Editing a minibinder against an SH3b domain-containing protein

The target is an SH3b domain-containing protein from Acidaminococcus, and the sequence used here may be just one domain of it. The site is a largely hydrophobic patch of strands, bordered by loops and helical segments.

Target sequence: MIMALTALFTVMGSTFLPRLEAAALTTEQRYHQSRIVMMTTQDNAVLLAEPNKDALVMGYYPKGTLFVPINQSRNETEGKTYNLVIRFDGAVGWLVSDTVVLGKR

The starting minibinder, 87 residues long: DEIFSPREAIQLVITALKNMLKNGIYSRHILEALIEMLKKIFSDNPEDSRILRRLVERLESPPDNDPDGIRRDIKRLIDFLRDILRR

The two are predicted to dock like this:
């Protein structure tokens, strides 16, 4: 997979690791060092099936819930950005940017 | 500019797809976003990209009157992704 070589370049806690040396790191090591997460900033954060306010609710989450962001979509009608996020348990959906902050583990 | 490796991304997609099968909620917007992500992952591998596109064709354009088709197609996609991870 050509993408694996590119992903191994992702400076997992060190900006100076060359791409070839990073190929030796385990998936778990890379996951723990370089993962960017989103944390909900309010109770009842709404996980949505679509990137809009009227979408089916997939779930409600308390403040401080962690998600892995995997994509974004801009809703021009609402003037808002939605983040496609996933949890380790497989819950997936859209969170409006107003209810989350980016963090670094 | 990727946050995680392609293998990690594939595993996350598998997890999301399995959750869809478990809860029975099939969002087209989520499926389309996951498929877009997969297409980027395989963009530099023509053979796997070709197989992927065949597998997701019906997910992207579901036929009428095939109510169990989406589950079958998701399972086939999961099987393909698992096979990729075994390489």
């Amino acid at each position: 997979m050509i993408m694996a070589l590119t992903a191994l370049f992702t400076v997992m806690g060190s900006t100076f690791l060359p791409r070839l040396e990073a190929a030796a790191l385990t998936t778990e090591q890379r996951y723990h060092q370089s993962r960017i997460v989103m944390m909900t900033t309010q109770d009842n954060a709404v996980l949505l099936a679509e990137p809009n306010k009227d979408a089916l609710v997939m779930g409600y989450y308390p403040k401080g819930t962690l998600f892995v962001p995997i994509n974004q979509s801009r809703n021009e009608t609402e003037g808002k950005t939605y983040n496609l996020v996933i949890r380790f348990d497989g819950a997936v959906g859209w969170l409006v940017s107003d209810t989350v902050v980016l963090g670094k583990r | 500019d990727e946050i995680f490796s392609p293998r990690e991304a594939i595993q996350l997609v598998i997890t999301a797809l399995k959750n869809m099968l478990k809860n029975g909620i099939y969002s087209r917007h989520i499926l389309e976003a996951l498929i877009e992500m997969l297409k980027k992952i395989f963009s530099d591998n023509p053979e796997d990209s070709r197989i992927l596109r065949r597998l997701v064709e019906r997910l992207e354009s579901p036929p009428d009157n095939d109510p169990d088709g989406i589950r079958r197609d998701i399972k086939r996609l999961i099987d393909f992704l698992r096979d990729i991870l075994r390489r």

The binder's first helix sets L12 and A16 against target I86 and V92, while its second brings I30 to target L84, V92 and G93. Each design below edits the binder of the best design so far and is compared with it. Every outcome comes from assessing the interface of a predicted structure, so neither structures nor outcomes are measured.

What does D44E do to a binder loop residue that has no lasting contact with the target?

Prediction: The effect is neutral. Glutamate keeps the charge and adds reach, but finds no steady partner either.

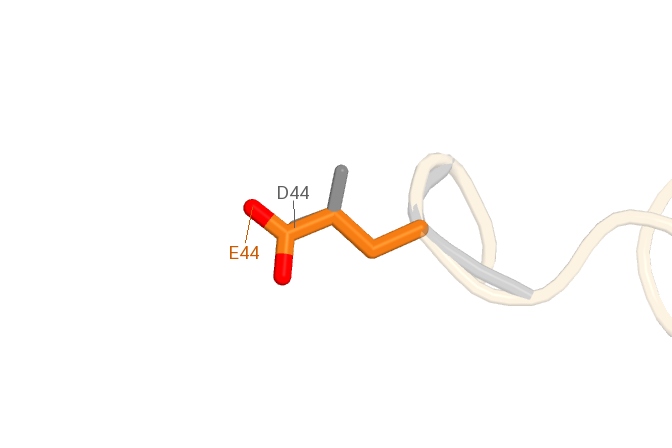
D44E, with the old binder overlaid on the new pose, the old side chain gray and the new one orange; target residues, blue in close-ups, are too distant to appear. Throughout, dashed lines are the polar contacts of just the one model drawn; a bond that most other predictions lack is treated as absent in the text.

How about E2V + E8P? Binder E2 grazes target T10, and E8, in the first helix, rests on target Y31.

Prediction: The effect is negative, and the binder can no longer be placed reliably. Proline may disrupt the helix, though the two edits cannot be judged separately.

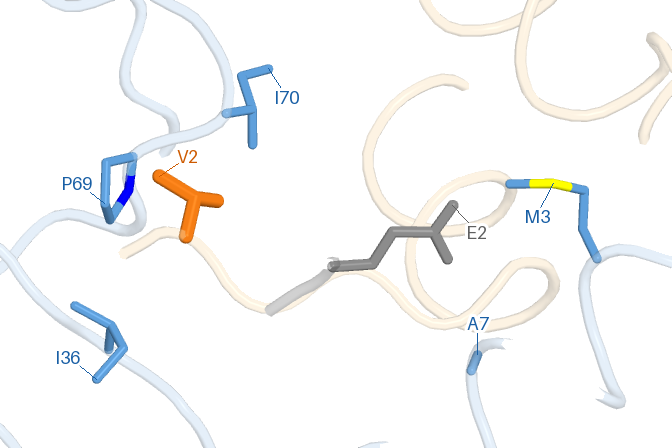
E2V overlaid on the earlier pose, near target M3, A7, I36, P69 and I70.

Binder A33, in the second helix, lies against target W94. What happens with A33G?

Prediction: The effect is positive, and A33G is carried forward. The binder shifts, leaving G33 in light contact with target I70, N71 and L84, while binder S27 and E36 gain hydrogen bonds to target E50 and N71, respectively. Losing the methyl group probably lets the helix settle where these polar groups can meet.

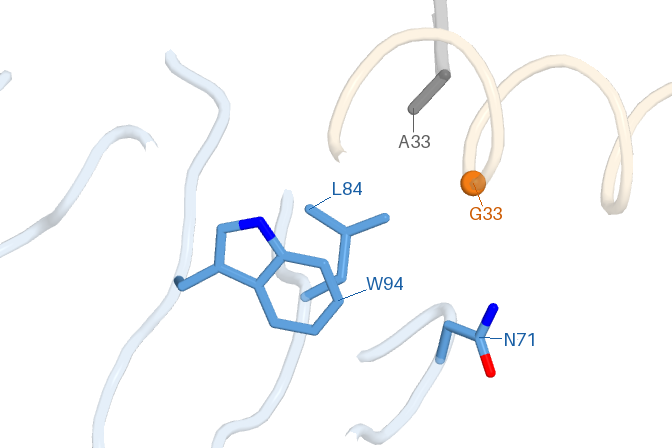
A33G with target N71, L84 and W94.

Next door, binder L34 lightly touches target I70, L84, I86 and V92. What comes of L34W?

Prediction: The effect is strongly negative, with no dependable bound arrangement. Tryptophan's double ring is probably too large for this hydrophobic space.

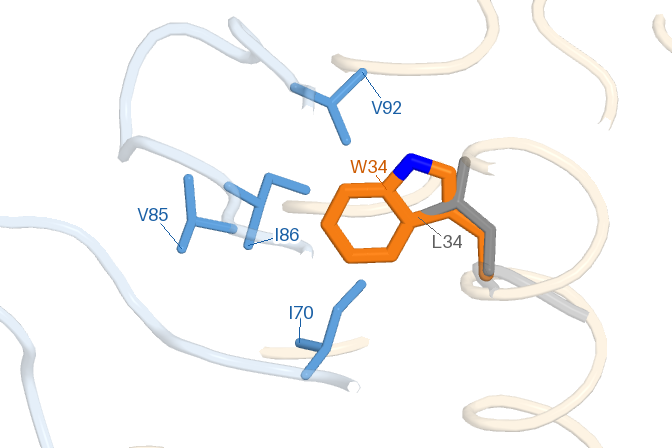
L34W overlaid on the earlier pose, with target I70, V85, I86 and V92.

What about S5E + I25M? Binder S5, in the first helix, has no regular partner, while loop residue I25 leans on target L56 and M58.

Prediction: Little changes overall. M25 keeps only the contact with target M58, and binder S27 and H29 lose their hydrogen bonds to target E50. The contacts do not explain why these losses cost so little.

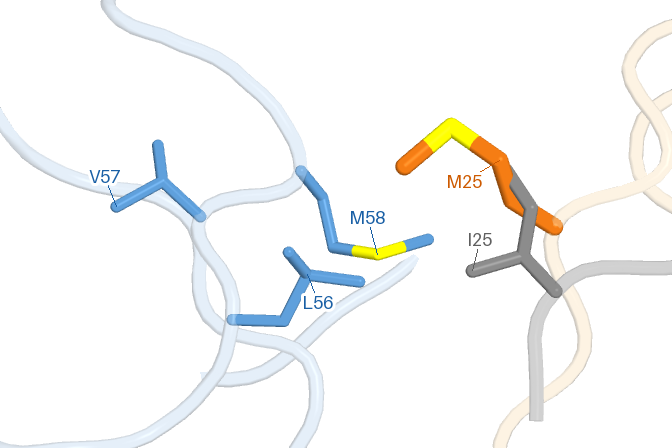
I25M with target L56, V57 and M58.

Binder E2 is now free of the target, and T15, in the first helix, sits against target G90. How does E2W + T15Y fare?

Prediction: The pair has a negative effect. W2 brushes target I36, Y15 meets target T27 instead of G90, and binder S27 loses its hydrogen bond to target E50. Either large ring might be pushing the binder into a poorer position.

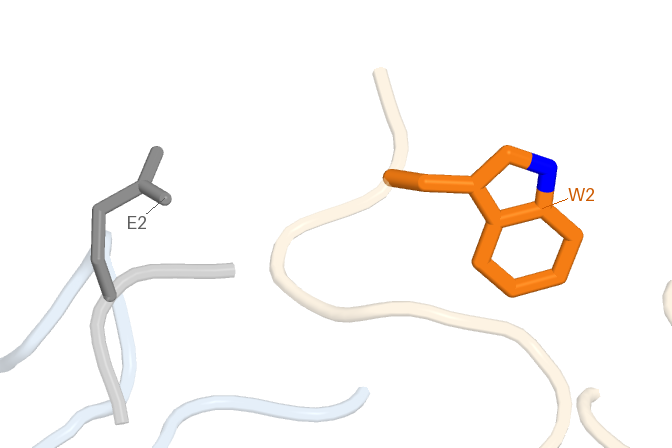
E2W, with the old binder overlaid on the new pose and no target residue nearby.

Does P6E matter, given that this first-helix proline makes no sustained target contact?

Prediction: The effect is neutral. The binder moves, but the glutamate also stays unengaged, presumably facing solvent.

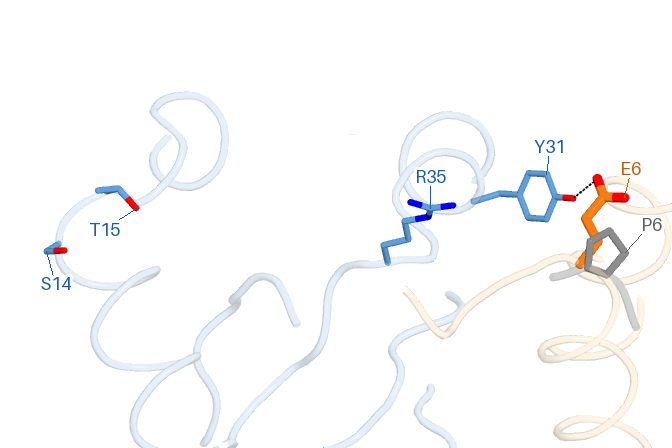
P6E with target S14, T15, Y31 and R35.

In the binder's opening loop, E2 has no steady partner and F4 rests on target V68. What does E2D + F4L do?

Prediction: There is no appreciable effect. D2 grazes target I36, and leucine takes over the hydrophobic contact with target V68, suggesting that the ring is dispensable.

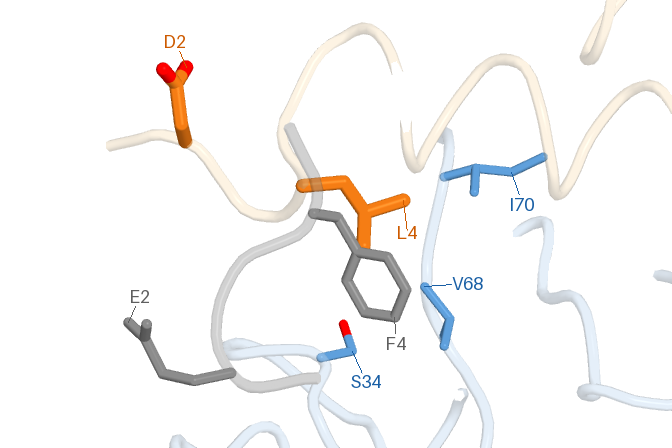
E2D + F4L, with the old binder overlaid on the new pose, near target S34, V68 and I70.

And D1S + F4E, which changes the binder's unengaged first residue and puts a charge where F4 meets target V68?

Prediction: Again the effect is neutral. Neither new residue holds on to the target, so the contact made by F4 seems to contribute little.

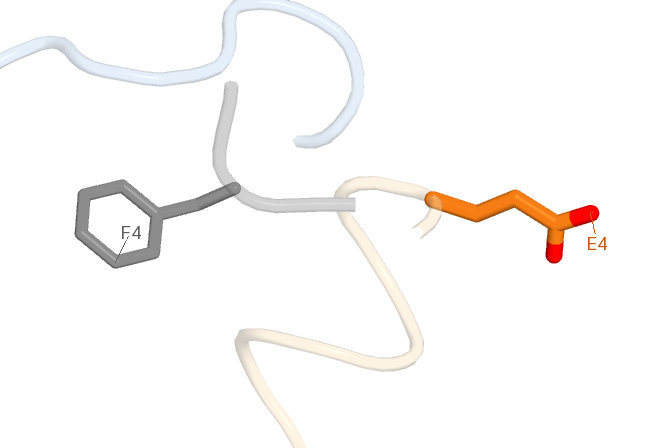
F4E, with the old binder overlaid on the new pose and no target residue in range.

What if P6L puts a branched hydrophobic side chain in place of the binder's unpartnered proline?

Prediction: The design comes out about level. L6 reaches target T27 and Y31 as the binder shifts, but contact in this region apparently adds little.

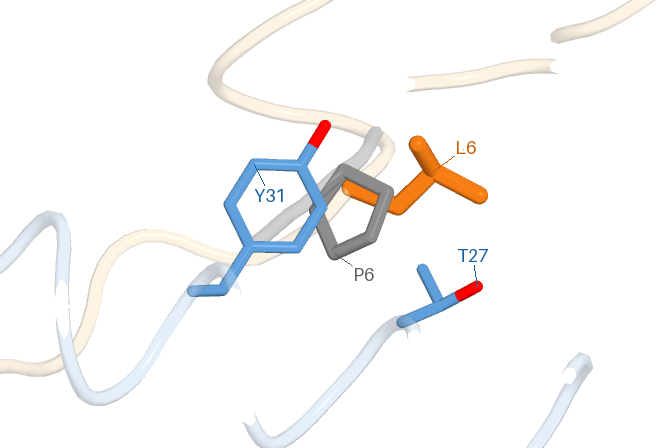
P6L, with the old binder overlaid on the new pose, beside target T27 and Y31.

Binder A16 nestles against target I86 and V92. What follows from A16M?

Prediction: A large negative effect follows, and the binder's placement becomes uncertain. Alanine likely fits where the first helix runs close to the target's strands, leaving no room for methionine.

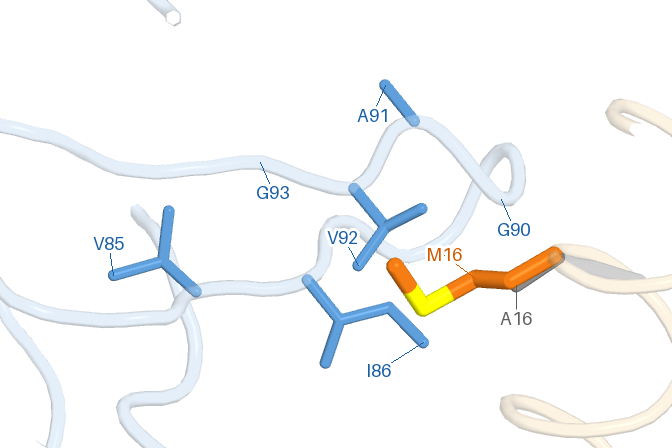
A16M overlaid on the earlier pose, with target residues including I86, G90 and V92.

In the second helix, binder H29 hydrogen-bonds to target E50 and touches target P51 and W94. What does H29Q change?

Prediction: The effect is neutral. Glutamine lies against the same residues without the hydrogen bond, which suggests that histidine's bond is not essential.

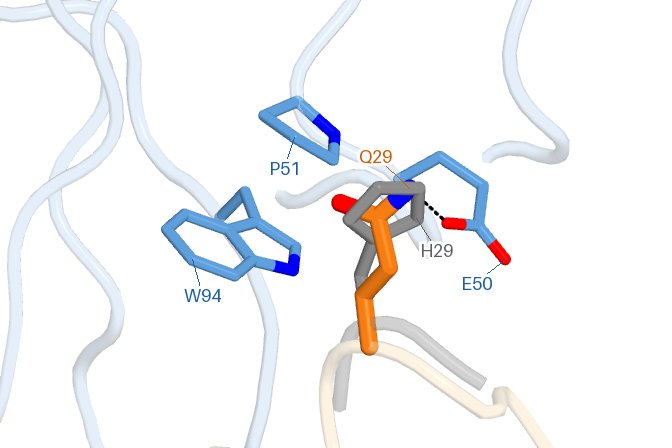
H29Q with target E50, P51 and W94.

How does L12Q fare, where the binder's leucine presses against target I86 and F88?

Prediction: Its effect is negative. Glutamine still touches target F88 and hydrogen-bonds to its backbone, but loses target I86. The new bond probably cannot repay the lost hydrophobic packing.

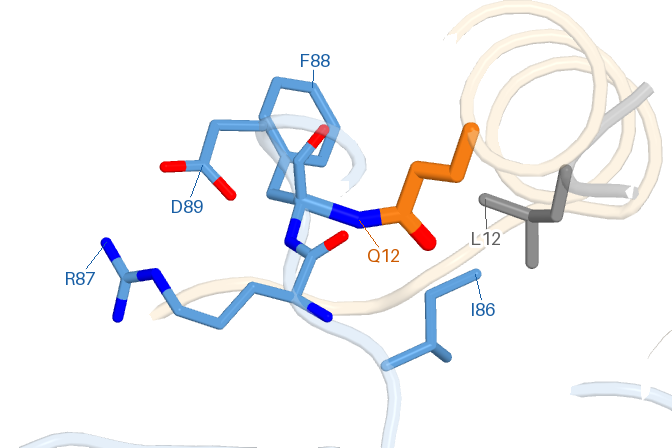
L12Q with target I86, R87, F88 and D89.

What about E2Y + L34Q? Binder E2 has no stable contact, and L34 skims target I70, L84, I86 and V92.

Prediction: The effect is sharply negative, and no convincing complex emerges. A polar amide facing that hydrophobic cluster is a plausible cause, although E2Y may contribute.

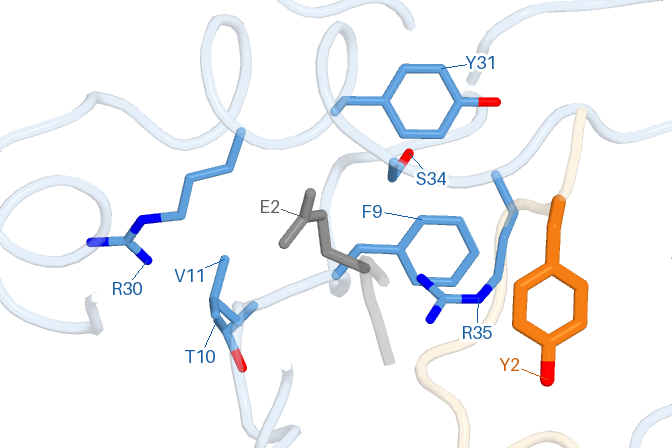
E2Y overlaid on the earlier pose, with target residues including T10, Y31 and R35.

Binder H29 contacts target E50, P51 and W94, while M37, further along the helix, lies on target I70. What does H29S + M37Y bring?

Prediction: The effect is positive, and both edits join A33G in the best design so far. S29 hydrogen-bonds to target E50, W94 and the backbone of A49, while Y37 stays on target I70. Binder S27 no longer rests against target A49, and binder E36 loses its bond to target N71. The small hydroxyl may suit this polar nook, and the ring may cover I70 well, but neither edit can take sole credit.

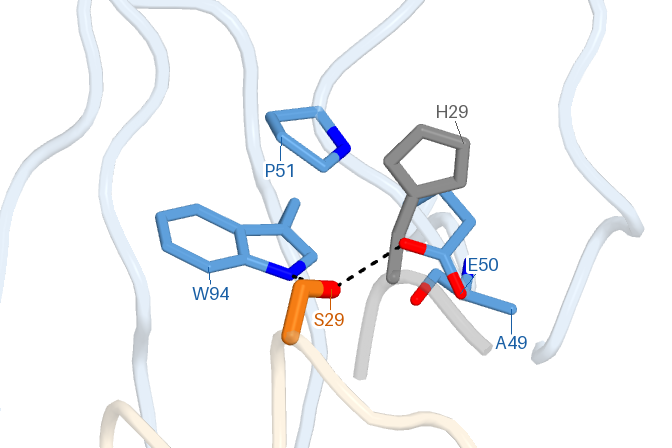
H29S with target A49, E50, P51 and W94.

In the first helix, binder N19 hydrogen-bonds to the backbone of target D89 and G90, while binder L34 still skims the hydrophobic cluster. What happens with N19T + L34F?

Prediction: The net effect is neutral, so neither edit is kept. T19 bonds only to target G90, and F34 makes fuller contact with target I70, L84, I86 and V92. Binder G33 and E36 gain hydrogen bonds to target N71, while binder I25 leaves target L56. Gains and losses may cancel.

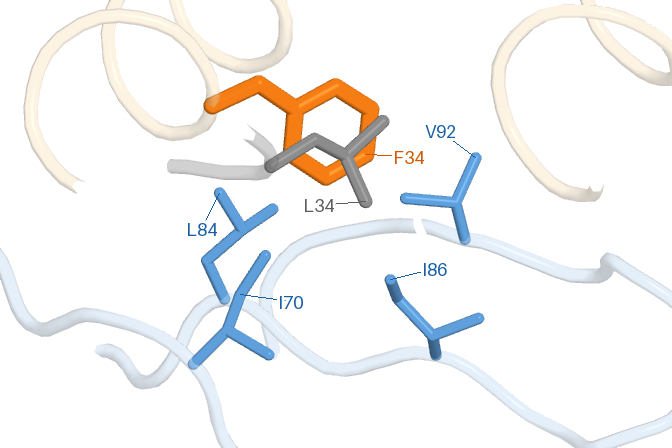
L34F with target I70, L84, I86 and V92.

What does S5A + K40Q do, when binder S5 has no steady partner and K40, in the second helix, only brushes target I70?

Prediction: Together they have a positive effect, and both are kept. A5 grazes target S34, and Q40 makes no lasting contact. As the binder shifts, its E8 gains a salt bridge with target R105, and its F4 leaves target R35 and V68. The benefit may come from this repositioning, and cannot be assigned to either edit.

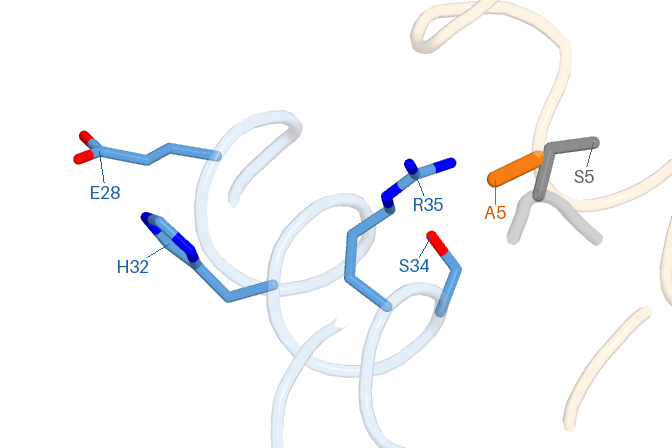
S5A with target E28, H32, S34 and R35.

Does R82E, a charge reversal at a noncontacting position in the binder's fourth helix, make a difference?

Prediction: The effect is negligible. Glutamate also stays off the interface, which probably explains the indifference.

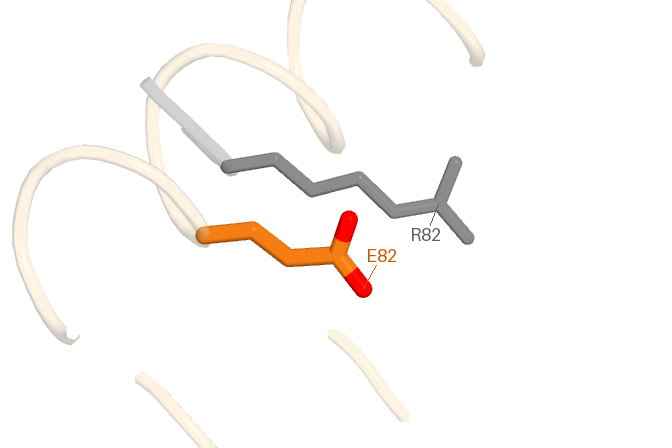
R82E, with no target residue close enough to show.

Binder A5 lightly touches target S34, and L34 now rests on target I70. How does A5P + L34F turn out?

Prediction: The effect is negative. P5 has no steady contact, and F34 trades target I70 for L84, I86 and V92. Since L34F is tolerated alongside N19T, the cause could be the proline or a poorer fit for phenylalanine in this setting.

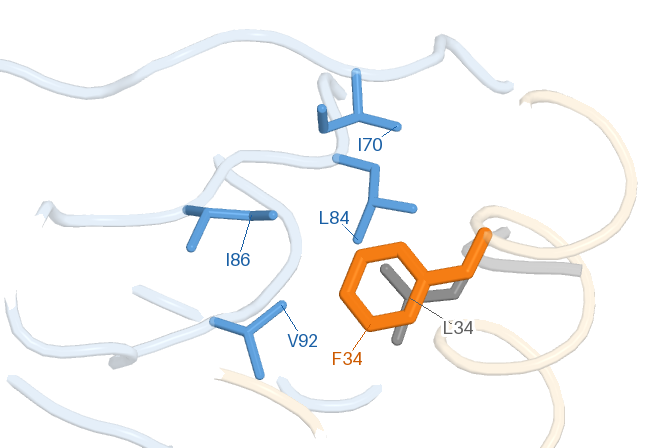
L34F, with the old binder overlaid on the new pose, among target I70, L84, I86 and V92.

The best design overall carries S5A + H29S + A33G + M37Y + K40Q. Relative to the start, the predicted effect is strongly positive, and the interface is modelled with confidence.

Its sequence: DEIFAPREAIQLVITALKNMLKNGIYSRSILEGLIEYLKQIFSDNPEDSRILRRLVERLESPPDNDPDGIRRDIKRLIDFLRDILRR

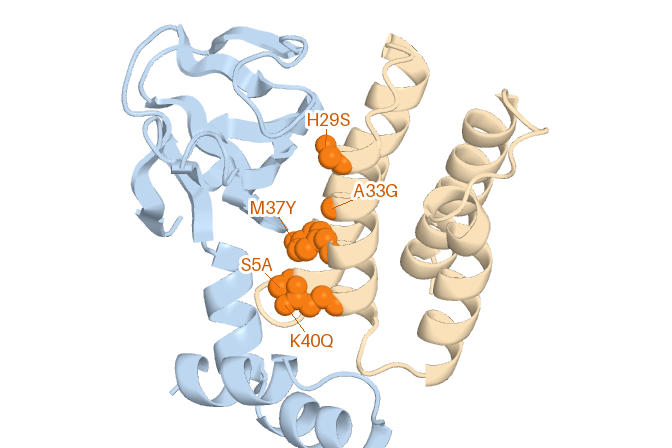
The whole final complex, with the target pale blue, the binder pale orange and the side chains that differ from the start as orange spheres.

The predictions favor a closely fitted hydrophobic face against target I70, L84, I86 and V92. On the binder, that means leucine at 12, a small alanine at 16, isoleucine at 30 (never varied here) and leucine at 34, with glycine preferred to alanine at 33. Tyrosine at 37, introduced together with serine at 29, covers target I70, and binder I25 extends the packing to target L56 and M58.

Around that face, the favored design has well-placed polar groups. Binder S27 and S29 hydrogen-bond to target A49 and E50, with S29 also reaching target W94, while binder E36 and the backbone of G33 bond to target N71. Binder E8 and D44 form modelled salt bridges with target R105 and R30, respectively. Binder positions 1, 4, 6 and 82 tolerate the changes tried.

The clearest things to avoid, for predicted binding, are a long side chain at binder position 16, tryptophan at 34 and a polar replacement at 12. Glutamine at 34, proline at 5 or 8, and large rings at 2 or 15 also look unfavorable, though that evidence comes only from paired edits.